# Sequence edits in a nanobody against a bacterial microcompartment protein

The target was a bacterial microcompartment protein homohexamer.

Target sequence: MGDALGLIETKGLVACIEAADAMCKAANVELIGYENVGSGLVTAMVKGDVGAVKAAVDSGVESAQRIGEVVTSLVIARPHNDINKIVSHYKIAD

Starting nanobody, numbered sequentially along the chain: QVQLVETGGGLVQAGGSLRLSCAASGRTSIISSMAWFRQAPGTEREFVALIKRDGGTKYADSVKGRFVISRDNDKNMAYLQMNSLKSEDTAIYYCGAEIVYVDSDEVLASWFDYWGQGTQVTVSS

Modelled complex:
């Protein structure tokens, strides 16, 4: 699996589940976790090749916006190694 | 769902200045960044400048100090002020829009989801 990290943060769990589902269906990416960051904000995270992650996040944002609010989205093409440690921590904590 | 239209191209003498405009319409609220690329005959589309919604910018080394990208979010416009133009700047200039920002050292054309038709800039010696 590639190094790129994709993130979608939504208001509410329902929109986040839709985003995650769409991301996984749109491209060959691994759903690595989600985090409830408080105040109704939920972030879904995927990992994979940068092209796949970009396509997945694009599709996920579009799908989630149809049913709720996307607060932010981001693709990090080459996350620093320490970022990968942070991402692994969130996956394990839940 | 997003349309981009470039204007402001033309013929200009070396050392001169030109200002390009890119008007975005449609679902412009989903745009995270706008960028200018250029393409000379026989070459690939080359990154020129990028501006994020928050105003952060990036420039290709070949234009740093000569070109300034700016943005008017209320009008959904991006601008490229090109100063001290050289014959090497002759190209078709394309405006691109990126829905999901890719944080990377490089800025690749393949990450941009929408493109304008381009505007010709010709710098005469």
């Amino acid at each position: 699996m590639g190094d790129a990290l994709g993130l979608i943060e939504t208001k509410g769990l329902v929109a986040c589940i839709e985003a995650a589902d769409a991301m996984c269906k749109a491209a060959n990416v691994e759903l690595i976790g989600y985090e409830n960051v408080g105040s109704g904000l939920v972030t879904a995270m995927v990992k994979g090749d940068v092209g796949a992650v970009k396509a997945a996040v694009d599709s996920g944002v579009e799908s989630a916006q149809r049913i709720g609010e996307v607060v932010t989205s981001l693709v990090i093409a080459r996350p620093h190694n320490d970022i990968n440690k942070i991402v692994s921590h969130y996956k394990i904590a839940d | 769902q997003v349309q981009l239209v470039e204007t402001g191209g033309g013929l200009v003498q070396a050392g001169g200045s030109l200002r390009l405009s890119c008007a975005a319409s449609g679902r412009t609220s989903i745009i995270s960044s706008m960028a200018w690329f250029r393409q000379a005959p026989g070459t690939e589309r080359e990154f020129v400048a990028l501006i994020k919604r928050d105003g952060g910018t990036k420039y290709a080394d070949s234009v740093k100090g000569r070109f300034v990208i700016s943005r008017d979010n209320d009008k959904n416009m991006a601008y490229l002020q090109m100063n001290s133009l050289k014959s090497e700047d002759t190209a078709i200039y394309y405006c691109g829009a990126e829905i999901v920002y890719v944080d990377s050292d490089e800025v690749l054309a393949s990450w941009f989801d929408y493109w304008g038709q381009g505007t010709q800039v010709t710098v005469s010696s």

All structures and the effects of all edits were computed rather than measured.

## D103L

Replacing Asp103 in the nanobody's CDR3 with leucine was predicted to weaken binding. The backbone of Asp103 had formed hydrogen bonds with the backbones of target Val75, in a strand, and Ala77, in the following loop. The leucine variant had no reliable pose, so its contacts could not be compared.

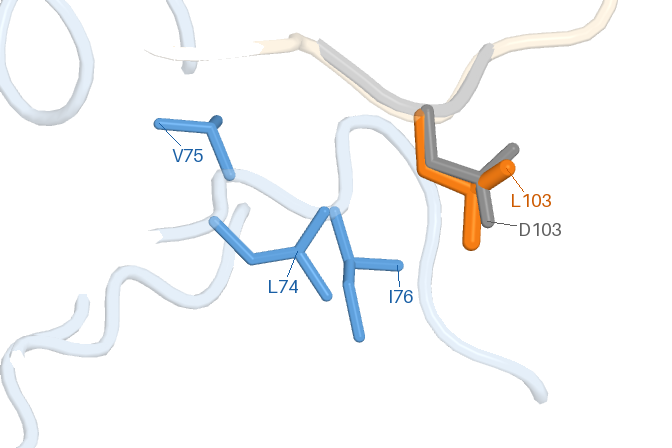
D103L near target Leu74, Val75 and Ile76, with the old side chain in gray, the new one in orange and target residues in blue. These views use one predicted model apiece and draw its polar contacts as dashes; the discussion ignores those that don't recur across predictions.

## I30S

The CDR1 edit I30S was predicted to strengthen binding. Ile30 had only grazed Gln65 on the target's helix, and serine made no lasting contact. Removing a poorly buried hydrophobic group may have helped, although the contacts did not establish a cause. This variant became the parent sequence.

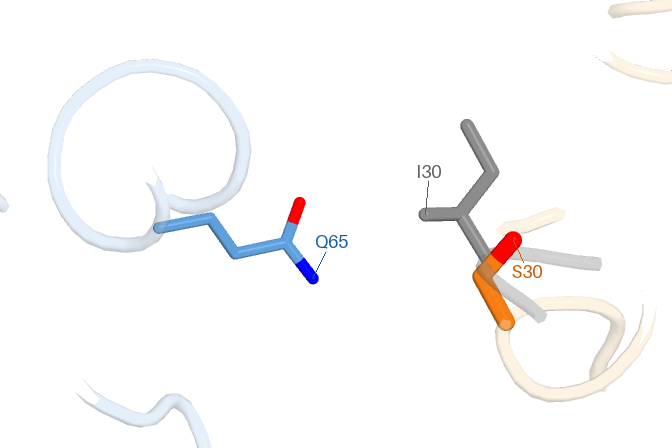
I30S beside target Gln65.

## D103A

Alanine at position 103 lowered the predicted binding strength. Both backbone hydrogen bonds, to target Val75 and Ala77, survived. The aspartate side chain therefore seemed to contribute something that its contacts did not reveal.

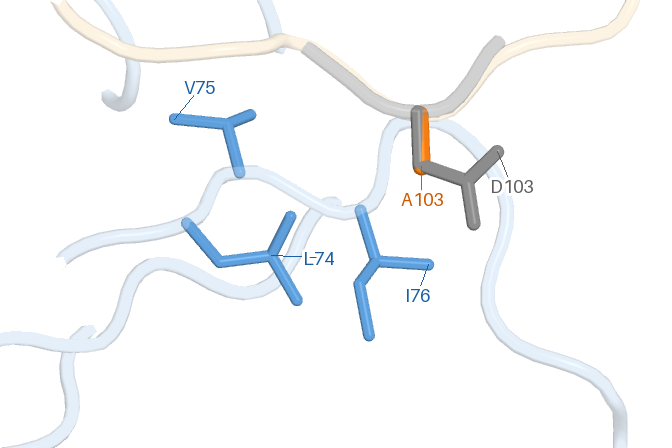
D103A near target Leu74, Val75 and Ile76.

## D113N

Stronger binding was predicted for the CDR3 edit D113N. Asp113 had formed a salt bridge with target Lys54 but also lay close to the negative charge of target Asp58. Asparagine, neutral and similar in size, gave up the salt bridge and formed a hydrogen bond with Asp58. Turning a repulsion into an attraction apparently outweighed the lost ion pair, and the edit joined I30S in the parent sequence.

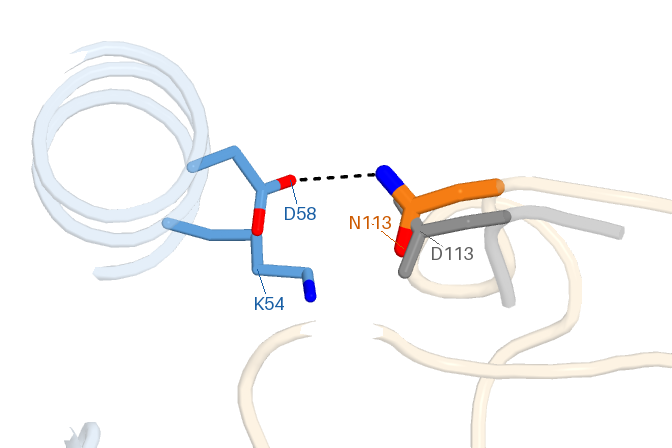
D113N with target Lys54 and Asp58.

## D103W

Tryptophan at position 103 was predicted to weaken binding. It preserved the backbone bonds to target Val75 and Ala77 and added packing against Leu74 and Ile76, so the loss could not be traced to a missing contact. Three nonpolar replacements of very different sizes had fallen short of aspartate, suggesting that polarity or charge mattered here.

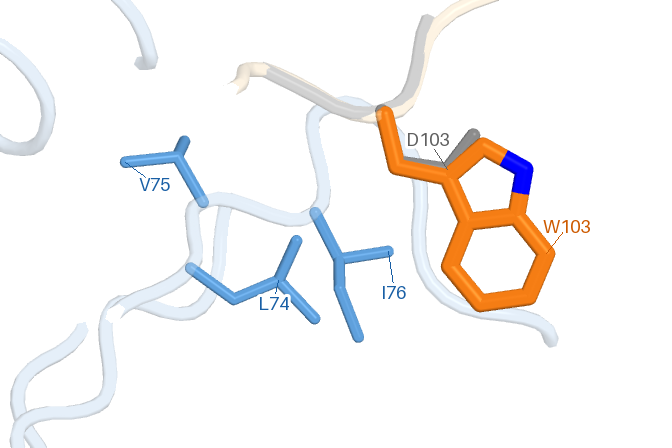
D103W alongside target Leu74, Val75 and Ile76.

## S30N

S30N left predicted binding essentially unchanged. Asparagine formed a hydrogen bond with target Gln65, where serine had made no persistent contact. Such a bond at the rim of an interface may gain little over the bonds to water that it replaces. The parent sequence kept serine.

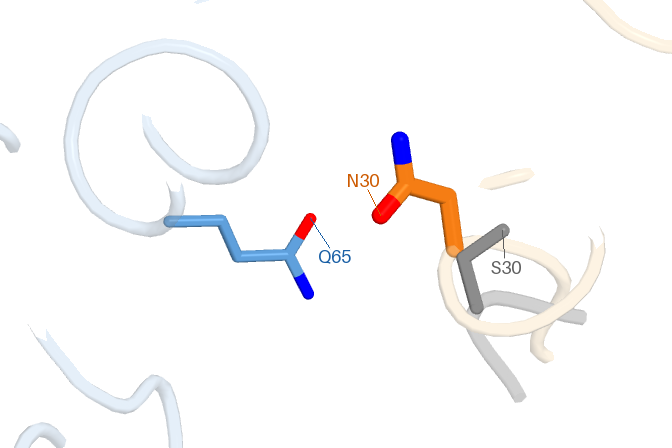
S30N next to target Gln65.

## Y114I

Exchanging Tyr114 in CDR3 for isoleucine made no appreciable difference to predicted binding. Neither residue touched the target consistently, which fitted a position contributing little in this parent sequence. Tyrosine was retained.

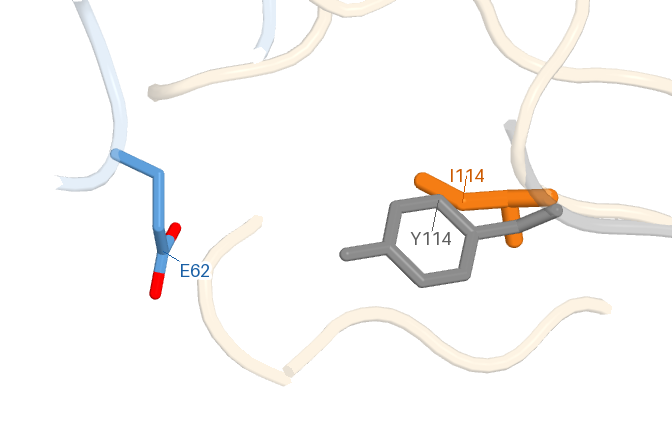
Y114I near target Glu62.

## W111Q

The CDR3 edit W111Q was predicted to weaken binding sharply. Trp111 had both packed against target Lys54 and bonded to it through the backbone, whereas glutamine kept only the hydrogen bond. A broad aromatic ring can cover the long aliphatic stem of a lysine, and losing that cover was the likely cost.

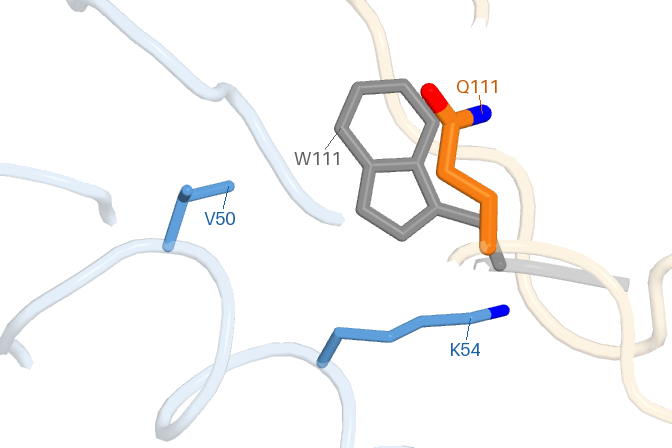
W111Q with target Val50 and Lys54.

## N113Y

Predicted binding weakened when Asn113 became tyrosine. The hydrogen bond to target Asp58 disappeared, and the ring found no stable contact in its place. Together with D113N, this suggested that the site suited a short, neutral hydrogen-bond donor.

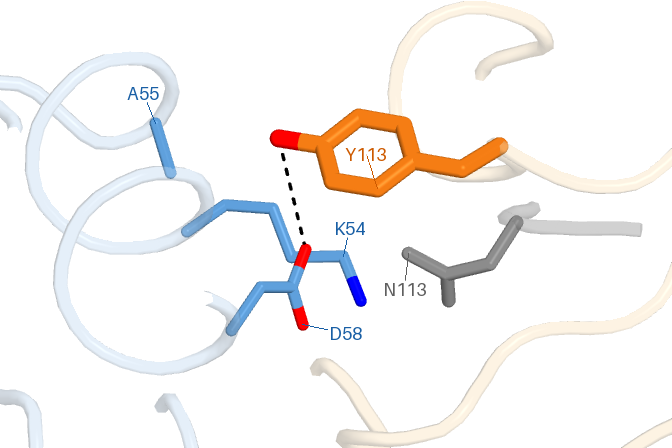
N113Y near target Lys54, Ala55 and Asp58.

## V102Y

A large loss of predicted binding followed the CDR3 edit V102Y. Val102 had packed between Lys54 on the target's helix and Val75 on its strand. The tyrosine variant could not be placed with confidence, possibly because the ring was too large for that space.

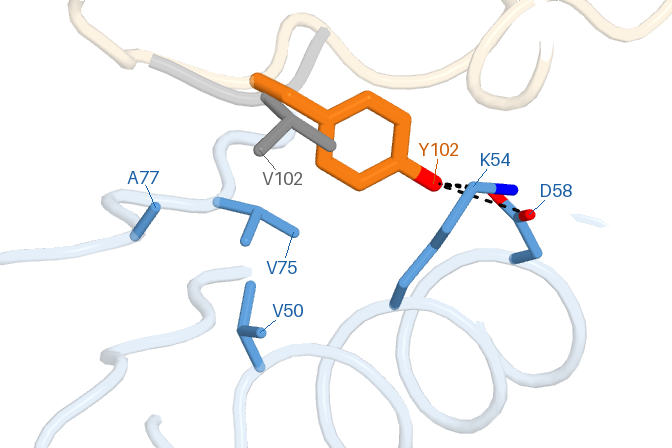
V102Y among target Val50, Lys54, Asp58, Val75 and Ala77.

## V102I

Isoleucine at position 102 was also predicted to weaken binding greatly. It packed against the same target residues as valine, Lys54 and Val75, so the contacts alone offered no explanation. Since isoleucine is larger by just one methylene group, both results at this position pointed to a fit with little room to spare.

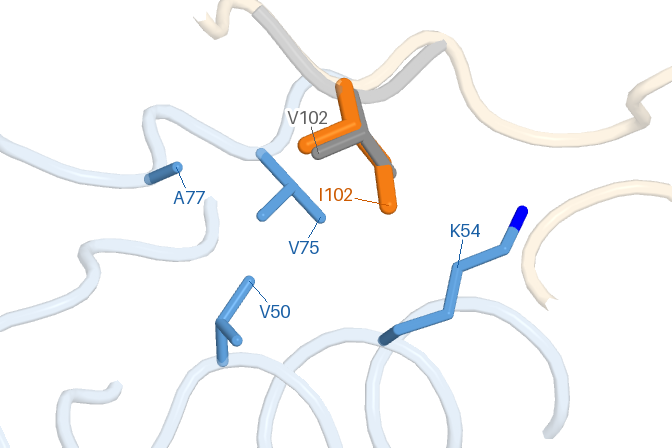
V102I among target Val50, Lys54, Val75 and Ala77.

## V100Y

For V100Y in CDR3, much weaker binding was predicted. Val100 had bridged the target's helix and strand, packing against Val57, Asp58, Ser73 and Leu74 while its backbone formed a hydrogen bond with Lys54. Tyrosine yielded no dependable pose, as might be expected if its ring crowded this enclosed site.

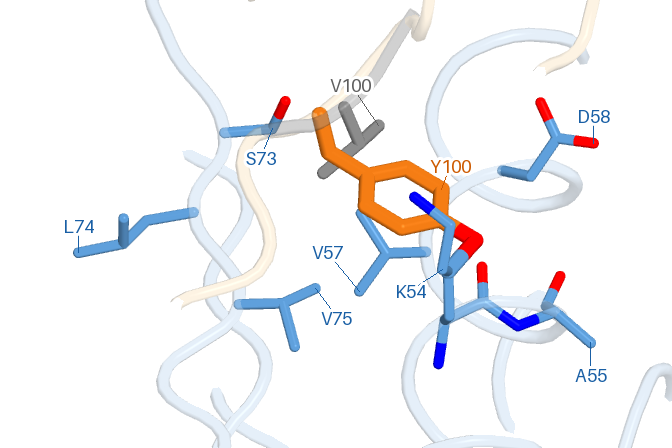
V100Y with target Lys54, Val57, Asp58, Ser73, Leu74 and Val75.

## S104I

The CDR3 edit S104I was predicted to weaken binding. Isoleucine packed against target Ala77, which serine had only brushed. Elsewhere, nanobody Ser29 gained a backbone hydrogen bond to target Gln65, and nanobody Ile99 gained packing against target Asp58 and Val61. These additions did not account for the decline and showed that more contacts need not mean a better design.

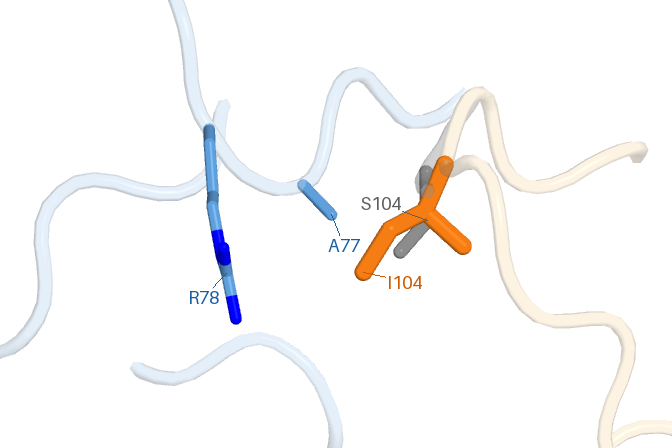
S104I beside target Ala77 and Arg78.

## S104Q

Glutamine at position 104 likewise reduced predicted binding. It too turned serine's marginal contact with target Ala77 into packing. Because a polar and a nonpolar replacement both did worse, the small size of serine may have been what suited this part of the loop.

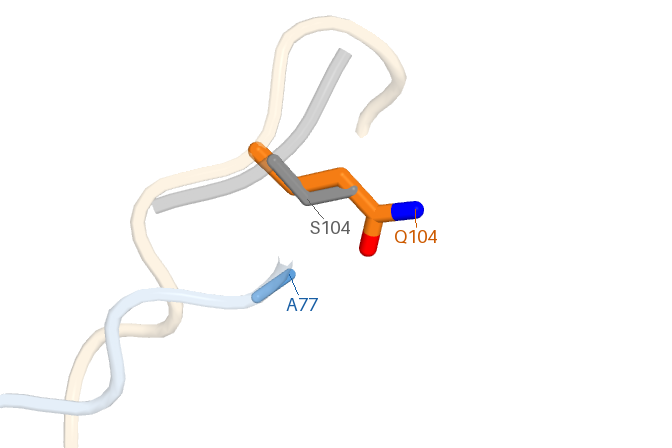
S104Q beside target Ala77.

## V100W

V100W was predicted to weaken binding severely. No trustworthy pose emerged to compare with valine's snug packing between the target's helix and strand. As with tyrosine, excess bulk was a plausible cause.

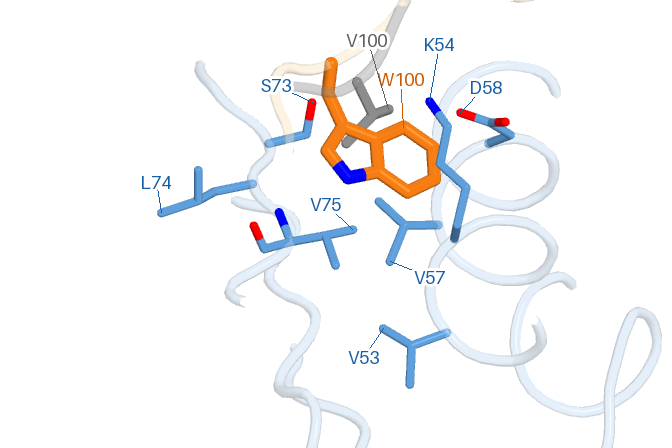
V100W laid onto the earlier design's pose, with target Lys54, Val57, Asp58, Ser73, Leu74 and Val75.

## V100R

With arginine at position 100, predicted binding again fell steeply. A positive charge might have complemented target Asp58, one of valine's packing partners, but the variant had no well-defined pose. A long side chain appeared no easier to accommodate than an aromatic one.

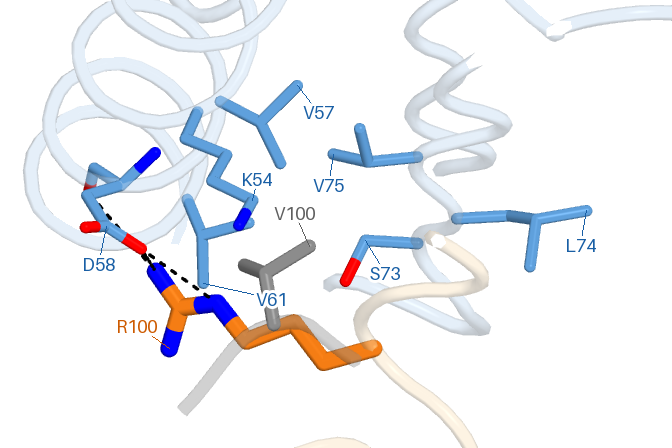
V100R with target Lys54, Val57, Asp58, Val61, Ser73, Leu74 and Val75.

## V100T

Threonine at position 100 was predicted to strengthen binding. It retained valine's packing against target Val57, Ser73 and Leu74 and the backbone bond to Lys54. It added side-chain hydrogen bonds to Asp58 and Ser73 and a backbone bond to Asp58. The neighboring nanobody residue Ile99 also gained packing against target Asp58, Val61 and Glu62.

Threonine has nearly the shape of valine, with a hydroxyl replacing one methyl group. It probably preserved the fit that larger residues had disrupted while satisfying the polar groups lining the site. The edit was carried forward.

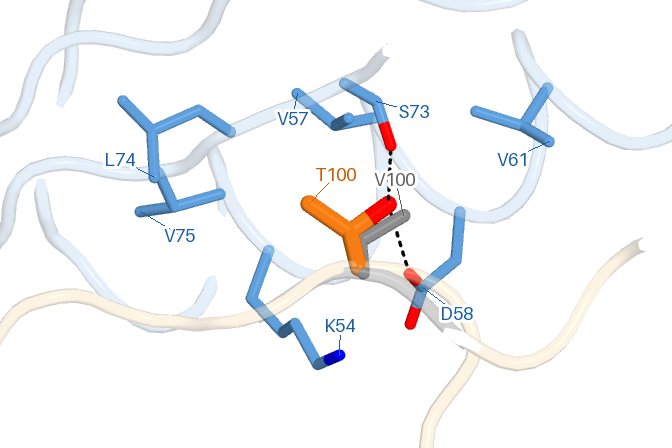
V100T with target Lys54, Val57, Asp58, Val61, Ser73, Leu74 and Val75.

## The design combining I30S, V100T and D113N

The best design carried I30S, V100T and D113N. It was predicted to bind far more strongly than the starting nanobody, although confidence in its modelled interface was only moderate.

Final sequence: QVQLVETGGGLVQAGGSLRLSCAASGRTSSISSMAWFRQAPGTEREFVALIKRDGGTKYADSVKGRFVISRDNDKNMAYLQMNSLKSEDTAIYYCGAEITYVDSDEVLASWFNYWGQGTQVTVSS

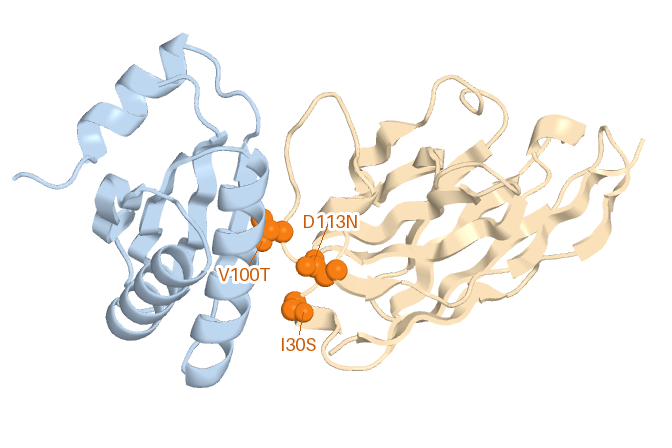
The final complex, with the target in pale blue, the nanobody in pale orange and side chains that differ from the start as orange spheres.

## What the predictions favored at this target

CDR3 carried the interface, engaging the target's helix from Lys54 to Glu62 and the strand and loop from Ser73 to Ala77. The backbones of nanobody Tyr101 and Asp103 paired with target Val75, and Asp103 also with Ala77. Between helix and strand, the predictions favored compact, branched side chains: threonine at 100, bonding to target Asp58 and Ser73, and valine at 102, against Lys54 and Val75.

Along the helix, they favored tryptophan at 111 to cover target Lys54 and neutral asparagine at 113 to bond with Asp58. Nanobody Ile99 packed against the helix and Tyr114 bonded to target Glu62 in the final model, although Ile99 was never varied and Tyr114 had been replaceable earlier. Aspartate was preferred at 103, serine at 104, and a small polar residue at 30.

The predictions disfavored extra bulk at 100, 102 and 104, nonpolar replacements at 103, loss of the ring at 111, and either a negative charge or an aromatic ring at 113. Matching the size and polarity of each site counted for more than simply adding contacts.